The target was the dTTP/UTP pyrophosphatase of an Omnitrophica bacterium.

Target sequence: MEKEIILASRSPRRKELLKNTGLRFKVIPSSIDEIAASCLAPEHHAIHLALSKAEEVAKRHGRGIIIAADTIVVFHNKIFGKPRDIAHAEKMLASLSGTTHYVYTAIAVIDAKTGKRIVDIDKTKITTRKIPVSQIKVLALRNHDKAGGYAVQENADILVKKMQGDYYNVVGLPLSKLKKVLALFSVEIKDT

Starting minibinder sequence: QEDDSFILDQAAVDIWFNVRNNFPSAVENGDAERFLDRVERAARELKNPRSVSFLSSIIKFLRLLARDPRITYRELKRILR

Computed backbone of the complex, before any changes:
Amino acid sequence: MEKEIILASRSPRRKELLKNTGLRFKVIPSSIDEIAASCLAPEHHAIHLALSKAEEVAKRHGRGIIIAADTIVVFHNKIFGKPRDIAHAEKMLASLSGTTHYVYTAIAVIDAKTGKRIVDIDKTKITTRKIPVSQIKVLALRNHDKAGGYAVQENADILVKKMQGDYYNVVGLPLSKLKKVLALFSVEIKDT
Amino acid sequence: QEDDSFILDQAAVDIWFNVRNNFPSAVENGDAERFLDRVERAARELKNPRSVSFLSSIIKFLRLLARDPRITYRELKRILR
């Protein structure tokens, strides 16, 4: 008997990644306000948000296995989250251009019926190419809805010099860690 | 491969939810330090070092918030939601 699976994310990238695992699922986006807490370590911030998103949907929907995630870019211990606007995205891209930094994605999985909850986090080290100034505005316009203002799926050849860790973590859903967590909920996904 | 443990197992998540649900009231009632001491004791008994580290870091942050006279109940609820 298959369990109802719910992705608590509006992200088209997370939807596509989860779809490619062969799971059938619904999308029920979380409606929480994201609040930056200045004293939290960056990875703790991502964990808090992923768990909060999953809990909000689990509480509201009341059933199924809820999957949520939160992705941040961290450079010099500073979080580069989702840009407020396009000008902010340009500034973020300029700051991350030609650098080595980290992408963290936290995942939270909740069985809404039983209350079982597991959280994990993945980290990938990224070295970016220097982004030409003429390209920064174009990339910011296209990707201002993403942490750090960039997307590797569409722009890897002009953006990425080196990647150490899980590519899917950088895209927004660390499938290897998610597979291990989902196994504890008796949900199996294919390797990708 | 060496470490298949999760950052927050069930016991750790339960402690975190207790904090999130009850800490703002503890601050409002003047019980924040006593509340956090109880939470810290519970966290120390967890077997997963990643969970212990996470909760210890959160507890330290919350002590700072509780000592800030500008932090209101409504703001704590928003921060911890």

All structures and binding outcomes described here were predicted by a computational model rather than measured.

## Step 1: I58F and L80I

When I58F and L80I were put into the binder, predicted affinity held about level. Ile58, in the binder's third helix, had rested on target Leu40, whereas the larger phenylalanine lay against target His48. Binder residue 80 lost a marginal contact with that histidine. The starting design remained the parent, the best design so far and the basis of the next step.

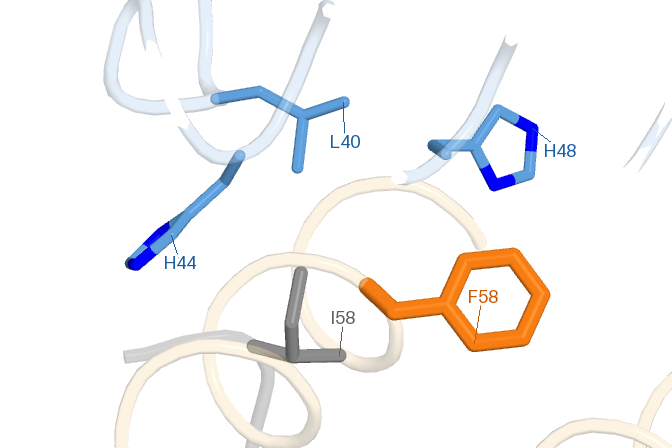
I58F with target Leu40, His44 and His48, showing the old side chain in gray, the new one in orange and target residues in blue. Dashes in these pictures mark polar contacts in a single prediction; some don't hold up in repeat predictions, and the text doesn't count them.

## Step 2: R20K and F61L

The R20K/F61L variant's predicted affinity seemed about the same as the parent's. In the binder's first helix, Lys20 lay against target His48 instead of forming the arginine's salt bridge with target Glu55. Leu61 kept target Leu40 but not Cys39, while binder Ile79 picked up both, which may have offset the losses. Neither mutation was kept.

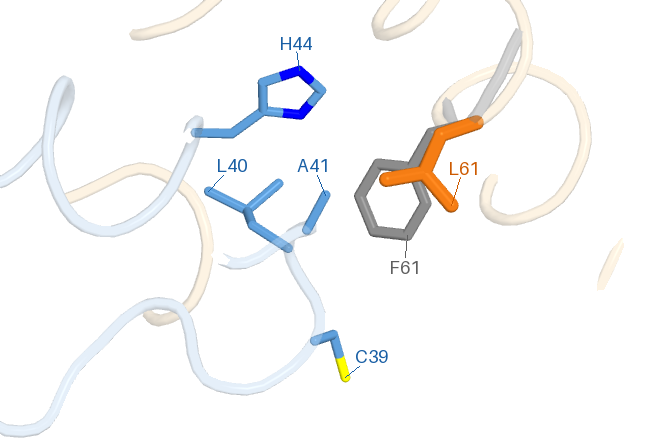
F61L with target Cys39, Leu40, Ala41 and His44, the parent overlaid on the variant's pose.

## Step 3: I79E and R81Q

The I79E/R81Q variant, set against the parent, was predicted to be a roughly equivalent binder. Glu79 made no steady contact. The binder's last residue exchanged a backbone hydrogen bond to target His48 for hydrogen bonds and packing along the target's Ser38–Ala41 loop. Contacts elsewhere were both gained and lost, and the parent was retained.

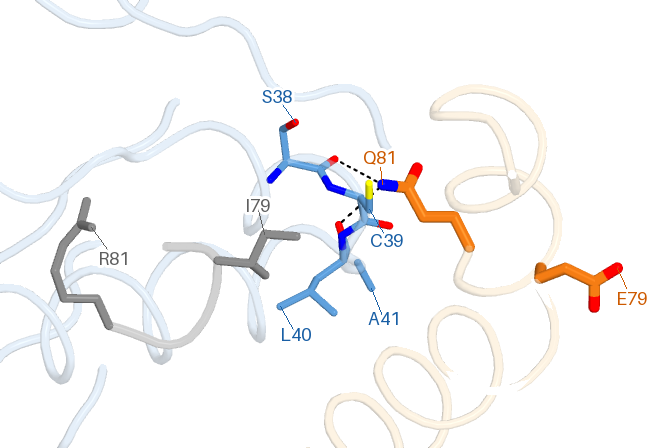
R81Q and I79E with target Ser38 to Ala41, the parent overlaid on the variant's pose.

## Step 4: S57A and I79V

Introducing S57A and I79V lowered predicted affinity, and the variant, which could not be placed reliably on the target, was dropped. Binder Ser57 had hydrogen-bonded to target His44, whereas Ile79 had only grazed target His48. Loss of the serine hydroxyl was a plausible cause, although the mutations were not separated.

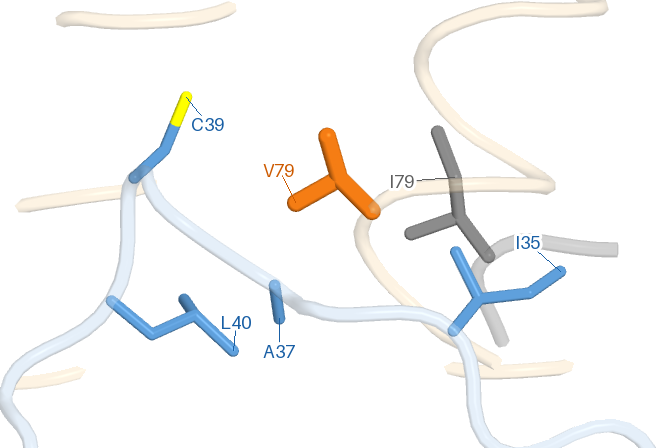
I79V with target Ile35, Ala37, Cys39 and Leu40.

## Step 5: D9V and R81N

The D9V/R81N variant's computed affinity appeared far lower than the parent's, and it was discarded. Binder Asp9 had only brushed target Arg117 and Ile118, and Arg81 had bonded to target His48 through its backbone. These sparse contacts did not explain the size of the drop, and the variant gave no dependable pose for comparison.

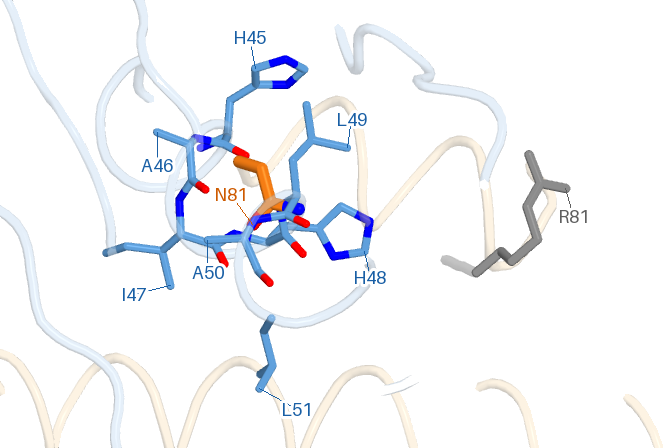
R81N with target His48 and its neighbors, the variant overlaid on the parent's pose.

## Step 6: Q10D and F54I

Set against the parent, the Q10D/F54I variant was a stronger predicted binder. Binder Gln10 had leaned on target Lys116 and hydrogen-bonded to the backbone of target Arg117. Asp10 kept that bond and added a backbone-to-backbone hydrogen bond and a salt bridge with the same arginine, whose positive charge suits a carboxylate. Ile54 covered target His44 and Ile47 as phenylalanine had. Binder Trp16 now reached those two residues as well, and Ile79 met target Cys39. Either mutation could have driven the gain, and both were carried into the new parent.

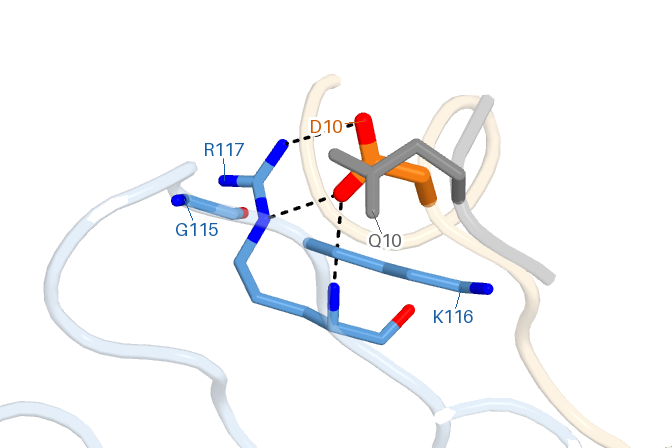
Q10D with target Gly115, Lys116 and Arg117.

## Step 7: I7V and D14R

With I7V and D14R in the binder, predicted affinity fell sharply, leaving no reliable pose. Binder Ile7 had nestled against target Ile47, Val119, Asp120 and Ile121 while its backbone paired with the target strand at Val119. Valine offers one carbon fewer to fill that site. Binder Asp14 had formed a salt bridge with target Arg117, which an arginine would be expected to repel. Both changes may have contributed, and neither was kept.

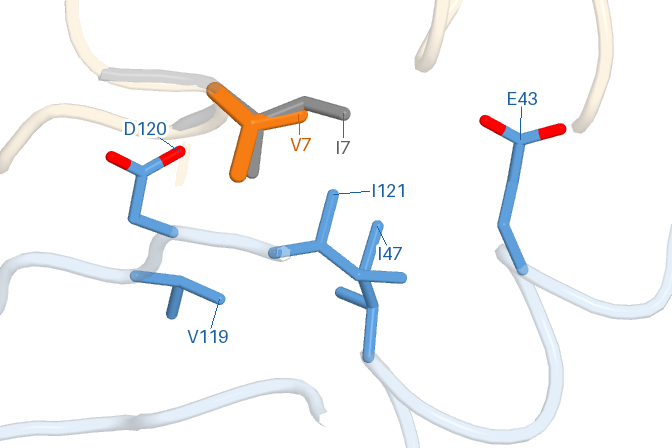
I7V with target Glu43, Ile47 and Val119 to Ile121.

## Step 8: F6E

The F6E variant's modelled affinity seemed far below the parent's. In the binder's N-terminal loop, Phe6 had covered a largely nonpolar patch formed by target Ile118, Val181 and Leu184, together with Asp120 and Lys180. A charged glutamate probably suited this surface poorly, especially beside the acidic Asp120. The variant's placement was uncertain, and Phe6 stayed.

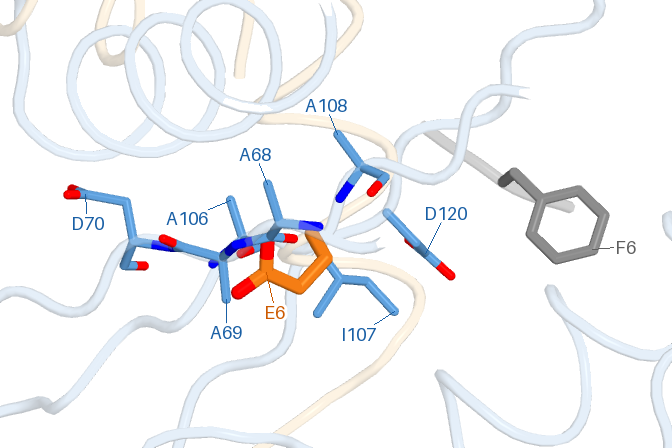
F6E with target Ala68 to Asp70, Ala106 to Ala108 and Asp120, the variant overlaid on the parent's pose.

## Step 9: R50Q

The R50Q variant, compared with the parent, was predicted to be a far weaker binder and had no well-defined pose. Binder Arg50 had formed a salt bridge with target Asp120 while lying near the like-charged target Lys177. Neutral glutamine would remove both the attraction and the repulsion, so the result suggested that the salt bridge mattered more. Arg50 was retained.

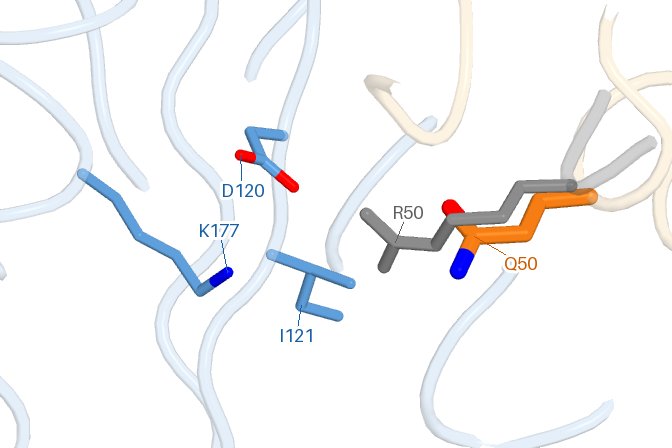
R50Q with target Asp120, Ile121 and Lys177.

## Step 10: D9I

When D9I was introduced alone, predicted affinity dropped steeply, and no trustworthy pose emerged. The faint contacts of binder Asp9 with target Arg117 and Ile118 could not account for this. Asp9 sat immediately before the first helix, where aspartate often caps exposed backbone amides. Isoleucine cannot do so, nor can the valine of step 5, so a role in shaping the binder was plausible. The parent was unchanged.

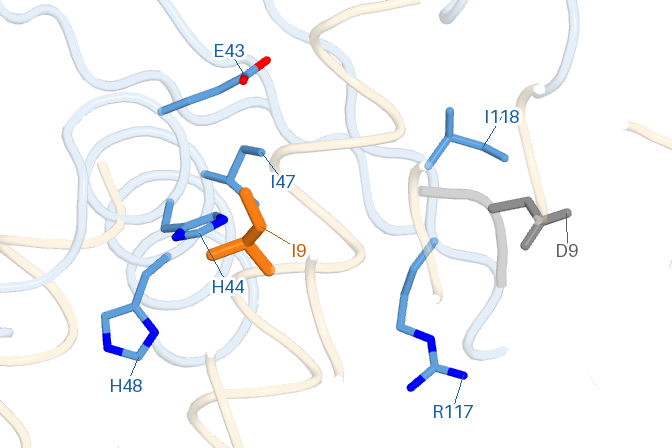
D9I with target His44, Ile47, Arg117 and Ile118, the variant overlaid on the parent's pose.

## Step 11: D9I and F61L

Predicted affinity for the D9I/F61L variant appeared far lower than for the parent, and its binding mode was unresolved. Binder Phe61 had rested on target Cys39 and Leu40, but leucine there had been tolerated in step 2. D9I had already caused a large loss by itself and was sufficient to explain this one. Neither mutation was adopted.

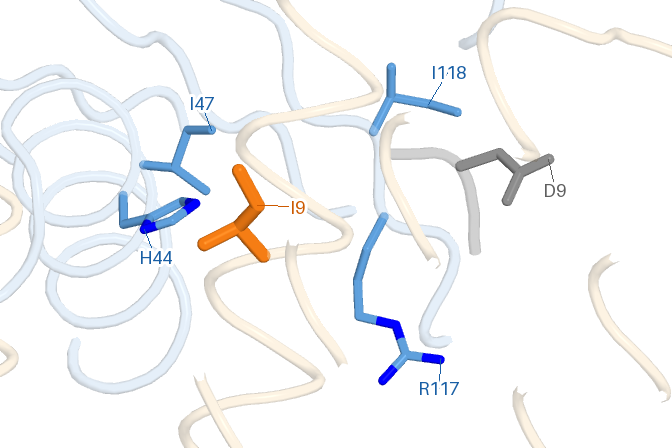
D9I with target His44, Ile47, Arg117 and Ile118, the double variant overlaid on the parent's pose.

## Step 12: I7R and F17N

Against the parent, the I7R/F17N variant was a far weaker binder in the prediction. Binder Ile7 had packed along the target strand, and Phe17 had lain across target Leu51, Glu55 and Arg117. Neither polar replacement held a steady contact, and the binder adopted a different pose, consistent with the removal of hydrophobic anchoring. The variant was set aside.

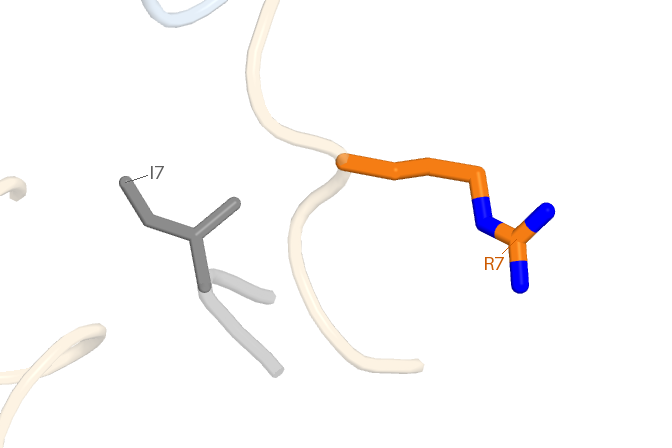
I7R, with the parent overlaid on the variant's pose.

## Step 13: F17W and R20Y

Putting F17W and R20Y into the binder greatly reduced predicted affinity. Trp17 contacted target His48, Leu51, Ser52 and Glu55 and hydrogen-bonded to the last, while Tyr20 lay on His48 without the former salt bridge to Glu55. The pose shifted, and binder Ile7 and Ser57 lost their hydrogen bonds to target Asp120 and His44, respectively. Binder Phe61 also left target Cys39. The bulky rings may have gained local contacts at the expense of the overall fit, and they were not kept.

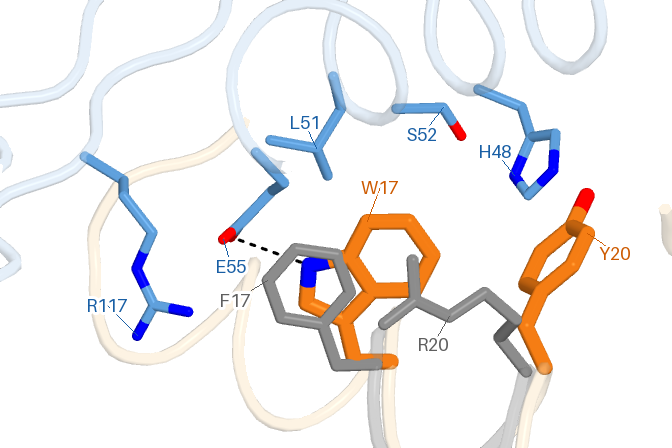
F17W and R20Y with target His48, Leu51, Ser52, Glu55 and Arg117.

## Step 14: I58L

The I58L variant's computed affinity appeared higher than the parent's. In this parent, binder Ile58 lay against target His44. Leu58 preserved that contact and added a backbone hydrogen bond to the histidine. Leucine has the same size but branches farther from the backbone, which may have let the third helix settle more favorably. This variant became the parent.

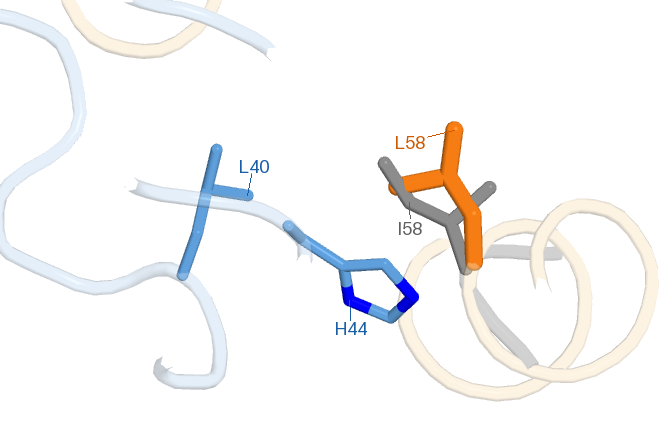
I58L with target Leu40 and His44.

## Step 15: I7V and R20K

The I7V/R20K variant, set against the new parent, was predicted to bind far more weakly and could not be positioned with confidence. Valine shortened the side chain facing target Ile47 and the strand, and lysine replaced an arginine that had engaged target His48 and Glu55. R20K had been tolerated in an earlier background, whereas both variants containing I7V fared badly. This pointed toward Val7 without isolating it, and the parent stood.

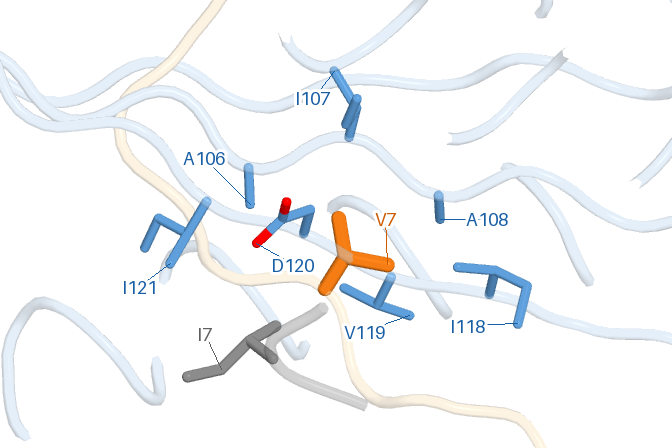
I7V with target Ala106 to Ala108 and Ile118 to Ile121, the variant overlaid on the parent's pose.

## Step 16: R50Y and I54F

When R50Y and I54F were introduced, predicted affinity fell a long way. Both rings lay against target His44 and Ile47, and the salt bridge to target Asp120 disappeared. Binder Asp10 lost its salt bridge and backbone pairing with target Arg117, while Trp16 traded target His44 for Ser52 and a hydrogen bond to His48. Step 9 made the loss of Arg50 a likely cause, although restoring Phe54 may have contributed. Both mutations were dropped.

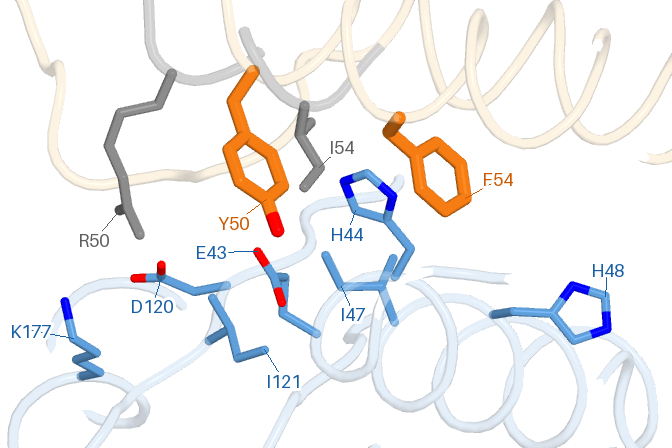
I54F and R50Y with target His44, Ile47, Asp120 and Lys177.

## Step 17: L8I and I54H

The L8I/I54H variant's predicted affinity seemed far lower than the parent's, with no reliable pose. Binder Leu8 had packed against target Val119 and paired with its backbone, an arrangement that a β-branched residue might disturb. Histidine brought a more polar side chain to the site where Ile54 had covered target His44 and Ile47. The effects could not be separated, and the parent was retained.

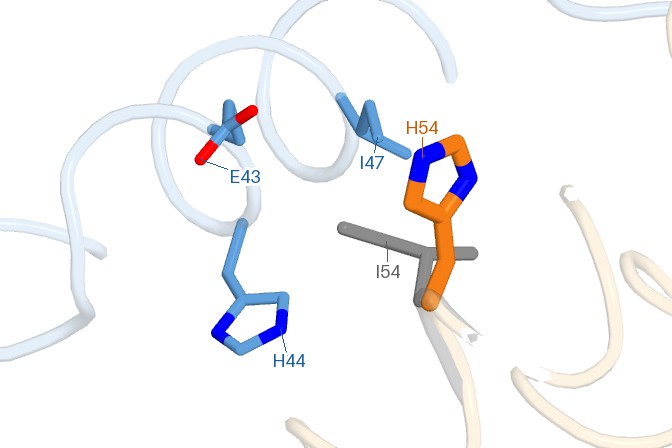
I54H with target Glu43, His44 and Ile47, the variant overlaid on the parent's pose.

## Step 18: F61Y and I79A

Relative to the parent, the F61Y/I79A variant was a stronger predicted binder. Binder Phe61 had touched only target Leu40, whereas Tyr61 spanned Cys39, Leu40 and Ala41 and hydrogen-bonded to the Cys39 backbone. Ala79 largely gave up the isoleucine's packing on this loop, perhaps making room for the tyrosine, although neither mutation was tested alone. Binder Asp10 and Leu80 gained contacts with target Lys116 and Leu40, respectively, and Trp16 hydrogen-bonded to target His48. Meanwhile, binder Phe6 lost contact with target Asp120 and Leu184, and Ile7 lost its hydrogen bond to Asp120. Both mutations were kept.

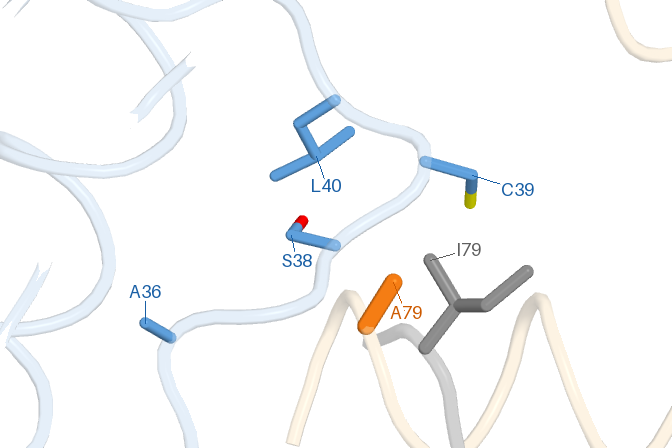
I79A with target Ala36, Ser38, Cys39 and Leu40.

## Final design and target preferences

The best design carried Q10D, F54I, I58L, F61Y and I79A. It was predicted to bind far better than the starting design, with a confidently modelled interface.

Final sequence: QEDDSFILDDAAVDIWFNVRNNFPSAVENGDAERFLDRVERAARELKNPRSVSILSSLIKYLRLLARDPRITYRELKRALR

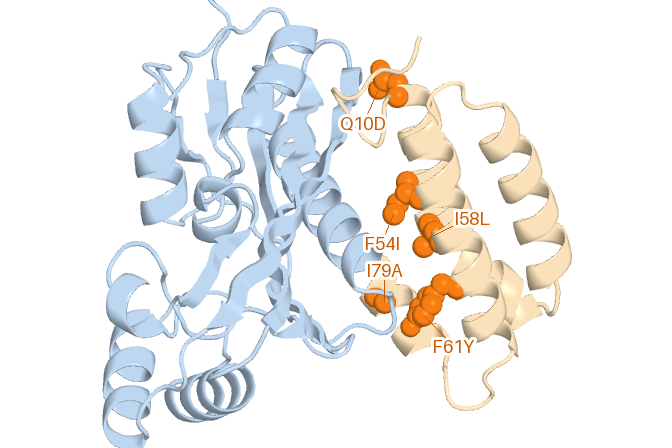
The final complex, with the target in pale blue, the binder in pale orange and side chains that differ from the start as orange spheres.

Along the target's Lys116–Ile121 strand, the predictions favored hydrophobic binder residues Phe6, Ile7 and Leu8, the last two pairing with the Val119 backbone. They also favored complementary charges, with binder Asp10 and Asp14 facing target Arg117 and binder Arg50 facing target Asp120. The salt bridge from binder Arg20 to target Glu55 persisted, although its necessity was less clear.

On the target helix bearing His44, Ile47, His48 and Leu51, the preferred binder presented nonpolar Val13, Trp16, Phe17, Ile54 and Leu58, with Ser57 hydrogen-bonding to target His44. At the target's Cys39–Ala41 loop, it combined Tyr61, an aromatic residue able to hydrogen-bond, with a small Ala79.

The predictions disfavored a negative charge at binder position 6, loss of the positive charge at 50, and branched hydrophobic replacements for Asp9, despite its slight contact with the target. Paired mutations also argued, less directly, against shortening or charging Ile7, removing the Ser57 hydroxyl, placing polar residues at 17 or 54, and installing large rings together at 17 and 20.